The target is an AlpA family phage regulatory protein from Agarivorans sp. B2Z047, possibly just one domain of it: MRFITLKEVLKKLSISRSALYLKIQTKQMPQPIKLGARRVAWLEHEIDEVIAILANGRSSDDIQRLVENQINTRKEMLIKMGLDQS

The starting design is a 93-residue minibinder: NPLREAFEFVLSNAARDLVYEVAPGAEREVERFLKRLVRAIPSLSEKDIEEEFENFLKELGVSEKDIKEVMEEFSEFLSDLIGDLAERAKAMQ

The site centers on a helical stretch of the target that includes R17, S18, A19, Y21, L22, I24, Q25 and T26. Target L6 and K7 and the loop residues S16, A37 and R38 complete it. The binder faces this surface mainly with helices 1 and 4.

All structures here are computed, and every effect on binding is a prediction drawn from them, not a measurement. Each trial edits the parent sequence, meaning the best design so far. Residues belong to the binder unless marked as the target's.

## Trial 1: F77Q

If F77Q were made, would binding to the target suffer?

Prediction: Yes, binding would suffer. F77, on helix 4, lies against target R17 and S18, and with glutamine there the complex cannot be modeled reliably. A phenyl ring offers a broad surface for an arginine side chain to rest on, which the smaller, polar glutamine probably cannot replace.

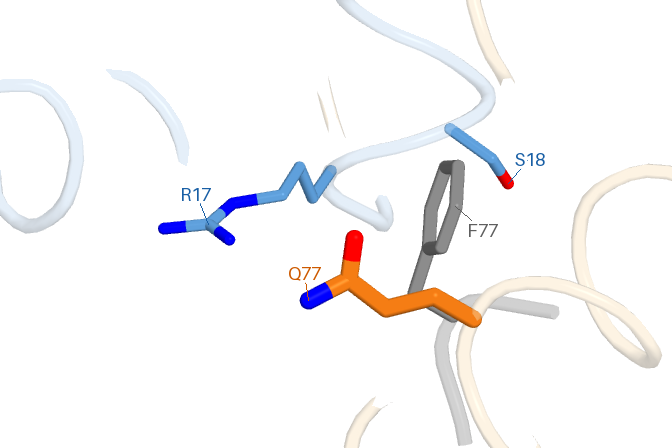
F77Q beside target R17 and S18, with the old side chain in gray, the new one in orange and target residues in blue. Dashes in these pictures mark polar contacts in a single prediction; the text follows the consensus of the predictions, so the two can differ.

## Trial 2: L81Q

Is binding lost with L81Q?

Prediction: Yes, binding declines. L81 sits one turn further along helix 4, in hydrophobic contact with target L22. The variant has no dependable bound arrangement, so its contacts are unknown. A likely cost is placing an amide, which needs water or hydrogen-bond partners, against a leucine.

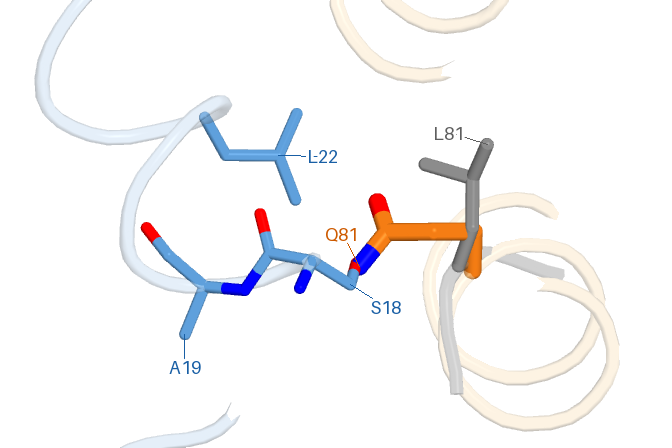
L81Q with target S18, A19 and L22, the variant overlaid on the earlier design's pose.

## Trial 3: L18Y

True or false: with L18Y, the binder no longer binds the target as well as the parent sequence.

Prediction: False; it binds better now. L18, on helix 1, only packs against target R17. Tyrosine keeps that packing and adds a hydrogen bond to the same residue. The arginine also changes partners, giving up its salt bridge with E73 for one with D17, while D17 gains packing against target Y21.

Tyrosine plausibly suits arginine because it offers both a flat ring and a hydroxyl, though the rearrangement around it may matter too. L18Y joins the parent sequence.

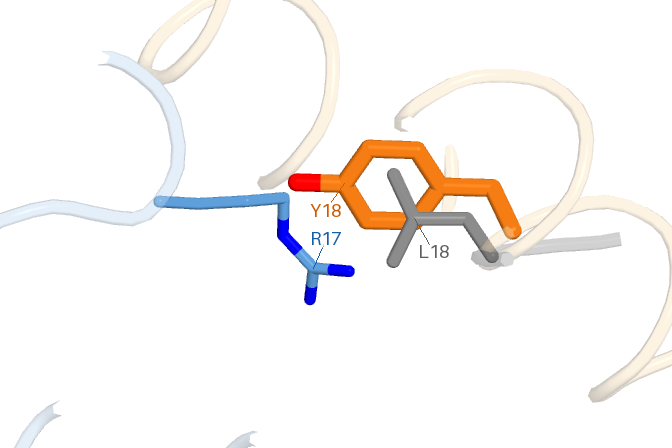
L18Y next to target R17.

## Trial 4: F77Q

With Y18 in place, should the F77Q variant be considered a downgrade from the parent sequence?

Prediction: Yes, a large downgrade. F77 still covers target R17 and S18 in the parent sequence, and glutamine again leaves the binder without a convincing placement. Y18 apparently cannot stand in for F77, even though both touch the same arginine.

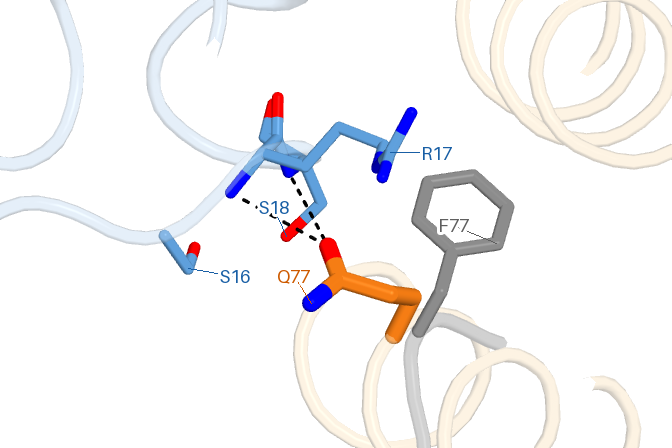
F77Q with target S16, R17 and S18.

## Trial 5: A6R/F9V/E27G

Would the A6R/F9V/E27G variant bind the target more weakly than the parent sequence, or more strongly?

Prediction: Much more weakly, most likely. On helix 1, A6 grazes target L22 and Q25, and F9 rests on target I24 and Q25. E27, on helix 2, just reaches target A37. No trustworthy complex emerges for the variant.

Arginine brings bulk and charge near a leucine, valine has far less reach than phenylalanine, and glycine tends to loosen a helix. Any of these could be responsible, and the trial does not separate them.

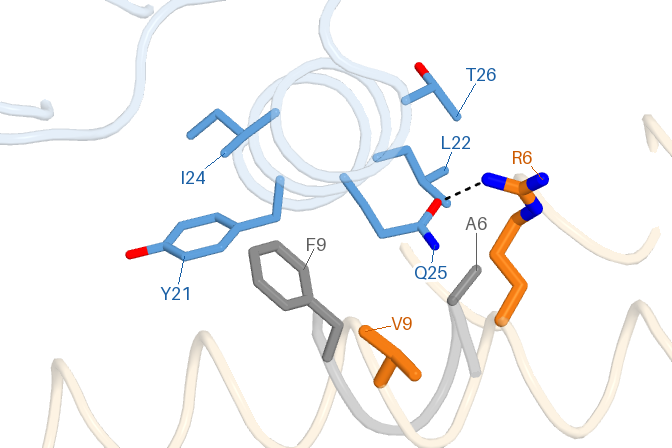
A6R and F9V with target Y21, L22, I24, Q25 and T26.

## Trial 6: A6M

If A6M were made, would binding to the target suffer?

Prediction: Yes, it would suffer. Methionine turns alanine's faint contact with target L22 and Q25 into real packing on L22. That looks like a sensible hydrophobic pairing, so the contacts do not explain the decline. Both variants with a long side chain here fare worse, which may mean that a small one fits best. A6 stays.

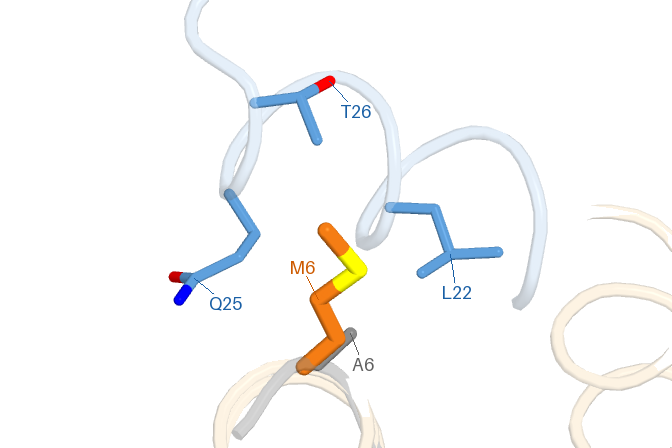
A6M near target L22, Q25 and T26.

## Trial 7: Y18D/F77N/D80S

Is binding lost with Y18D/F77N/D80S?

Prediction: Yes, binding declines sharply. The edits remove both aromatic rings around target R17, along with Y18's hydrogen bond. They also shorten D80, a helix 4 residue that only brushes target S16 and S18. Where the variant would sit is uncertain.

Aspartate at 18 could in principle pair with the arginine, but it does not rescue this combination. The result agrees with the F77Q trials, although no single edit can be blamed.

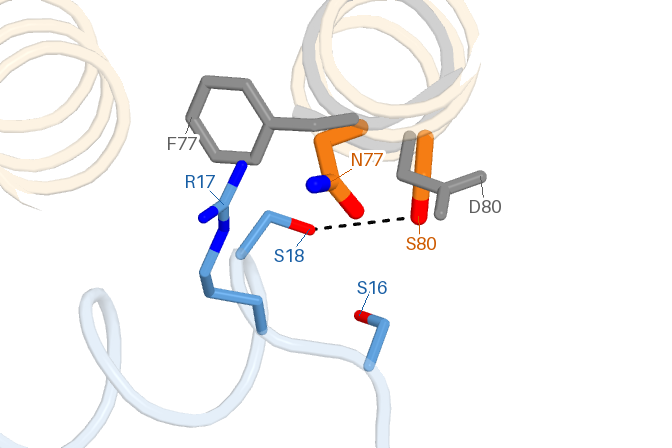
F77N and D80S with target S16, R17 and S18.

## Trial 8: D17N/Y20L/D84E

True or false: with D17N/Y20L/D84E, the binder no longer binds the target as well as the parent sequence.

Prediction: True, it binds far less well. On helix 1, D17 forms a salt bridge with target R17 and both hydrogen-bonds to and packs against target Y21, while Y20 leans on target R38. On helix 4, D84 hydrogen-bonds to target S18 and touches target L22.

The variant has no reliable modeled interface. It loses a charge at 17 and a ring at 20, and its carboxylate at 84 sits on a longer side chain. The cost could come from any or all of these.

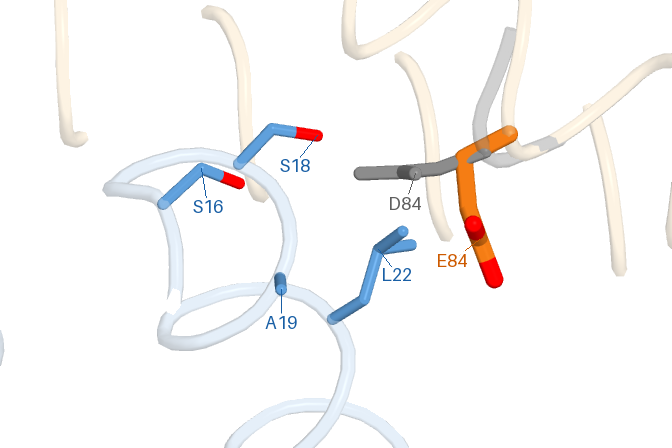
D84E with target S16, S18, A19 and L22, the variant overlaid on the earlier design's pose.

## Trial 9: D17L

Should the D17L variant be considered a downgrade from the parent sequence?

Prediction: Yes, a severe downgrade. This time position 17 changes alone, and the binder again finds no credible fit. Leucine is close to aspartate in size but can neither pair with the charge of target R17 nor hydrogen-bond to target Y21. Together with the earlier asparagine variant, this suggests that the carboxylate matters more than simply filling the space.

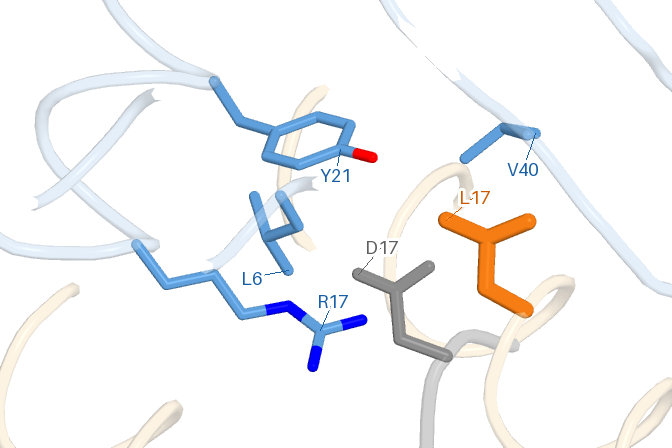
D17L with target L6, R17, Y21 and V40.

## Trial 10: D80E

Would the D80E variant bind the target more weakly than the parent sequence, or more strongly?

Prediction: Probably neither; the two are roughly equal. Aspartate and glutamate both make only glancing contact with target S16 and S18. With no close interaction to disturb, the extra methylene seems to matter little. The parent sequence keeps D80.

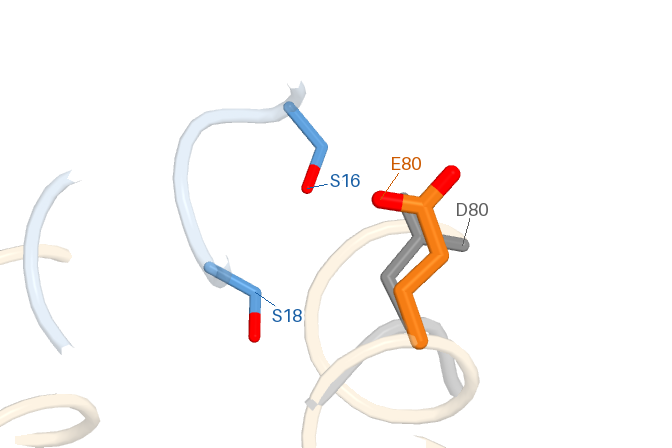
D80E near target S16 and S18.

## Trial 11: E27V/D84N/R88H

If E27V/D84N/R88H were made, would binding to the target suffer?

Prediction: No, binding would improve. V27 gives up the slight contact with target A37 and has no lasting partner on the target. N84 keeps the hydrogen bond to target S18 but no longer packs on target L22. At 88, on helix 4, histidine settles against target L22, where arginine only skimmed target L22, Q25 and T26.

Elsewhere, D80 now hydrogen-bonds to target S16 and S18, and V10 gains packing on target S18. A closer fit around the serines may underlie the gain, but the trial cannot assign it to one edit. All three are carried forward.

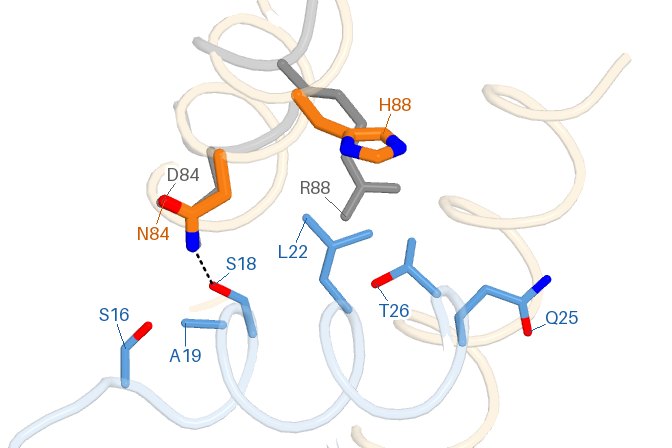
D84N and R88H with target S16, S18, A19, L22, Q25 and T26.

## Trial 12: N84S

Is binding lost with N84S?

Prediction: Yes, binding falls steeply. N84 hydrogen-bonds to target S18, as aspartate did before it, whereas the serine variant yields no well-defined complex. Serine can form hydrogen bonds too, but it is shorter and may not span the gap.

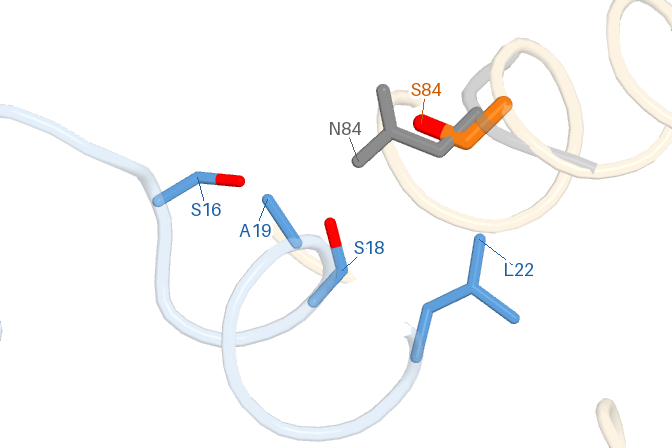
N84S with target S16, S18, A19 and L22.

## Trial 13: L81M

True or false: with L81M, the binder no longer binds the target as well as the parent sequence.

Prediction: False; it binds better. In the current parent sequence L81 rests on target S18, and methionine does the same. On helix 1, A14 picks up packing against target Y21.

The contacts change too little to explain the gain firmly. Methionine's flexible, unbranched chain may let the helices seat more comfortably, and unlike the glutamine tried earlier it keeps the position nonpolar. L81M enters the parent sequence.

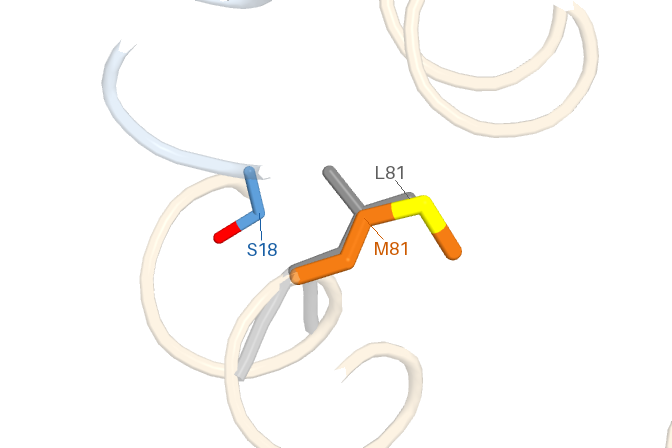
L81M against target S18.

## Trial 14: D80E

Now that D80's surroundings have changed, should the D80E variant be considered a downgrade from the parent sequence?

Prediction: Yes, a major downgrade. D80 hydrogen-bonds to target S16 and S18, but glutamate keeps only the bond to S16, and M81 loses its packing on target S18.

The same edit was neutral in trial 10, when this position was hardly engaged. Once the carboxylate fits between the serines, extra length probably pushes it out of register and disturbs its neighbor. A conservative edit's effect can depend heavily on context.

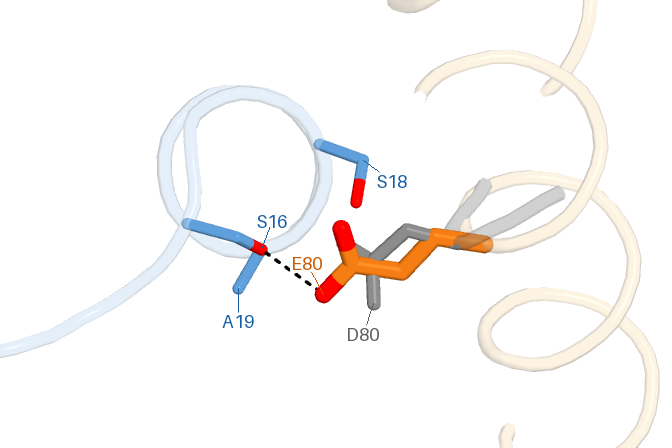
D80E with target S16, S18 and A19.

## Trial 15: H88R

Would the H88R variant bind the target more weakly than the parent sequence, or more strongly?

Prediction: More weakly, most likely. The restored arginine packs on target L22, as histidine does, and adds a hydrogen bond to target Q25, so the contacts alone do not account for the loss. A compact, mostly neutral ring may suit the leucine better than a long, charged chain. This reversal supports a contribution from H88, which is retained.

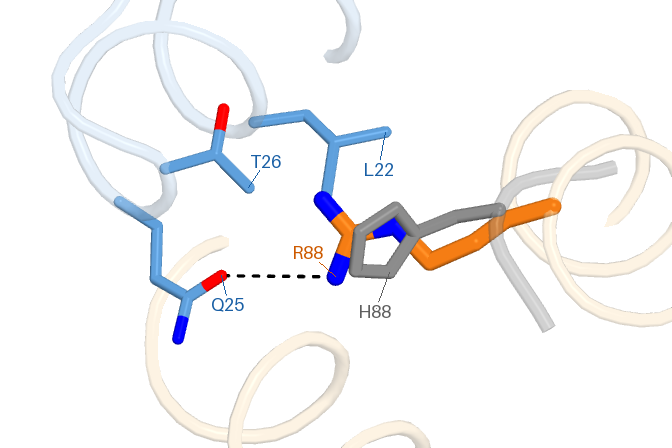
H88R with target L22, Q25 and T26.

## Trial 16: R32E

If R32E were made, would binding to the target suffer?

Prediction: No, it would hold steady. Position 32 is on helix 2, and neither arginine nor glutamate makes sustained contact with the target. Reversing a charge away from the interface appears to have little effect, and the parent sequence keeps R32.

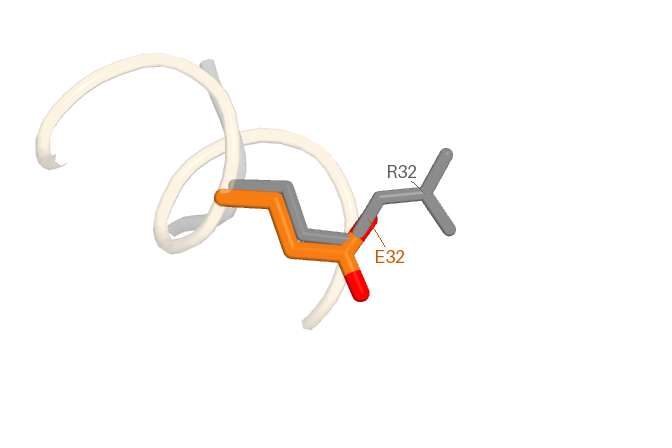
R32E, with no target residue close enough to be drawn.

## What this target wants

The best design comes from trial 13 and carries L18Y/E27V/L81M/D84N/R88H: NPLREAFEFVLSNAARDYVYEVAPGAVREVERFLKRLVRAIPSLSEKDIEEEFENFLKELGVSEKDIKEVMEEFSEFLSDMIGNLAEHAKAMQ

It is predicted to bind far better than the starting design, and its interface is modeled with confidence.

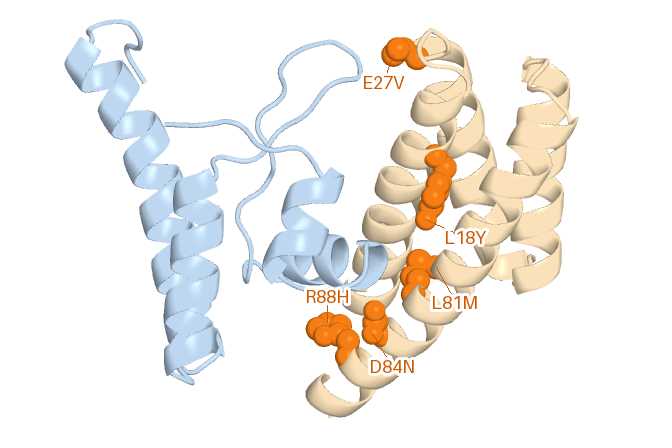
The final complex, with the target in pale blue, the binder in pale orange and side chains that differ from the start as orange spheres.

Around target R17, the predictions favor a carboxylate flanked by aromatic rings: D17 for the salt bridge, Y18 for packing and a hydrogen bond, and F77 for packing. D17 also engages target Y21. At target S16 and S18, they favor polar side chains of a particular reach, D80 and N84, beside a flexible, nonpolar M81. Against target L22, they prefer histidine to arginine at 88.

The rest of the modeled interface is mostly packing. F9, V10, N13 and A14 gather around target Y21, with F9 extending to target I24 and Q25. Y20 and P24 meet target R38, and the P24 backbone hydrogen-bonds to it. None of these positions is tested alone, so their needs are less certain.

The predictions disfavor leucine at 17, glutamine at 77 or 81, serine at 84, methionine at 6, and glutamate at 80 once that position engages the serines. They also caution against judging an edit by added contacts alone, since both A6M and H88R gain an interaction yet are predicted to weaken binding.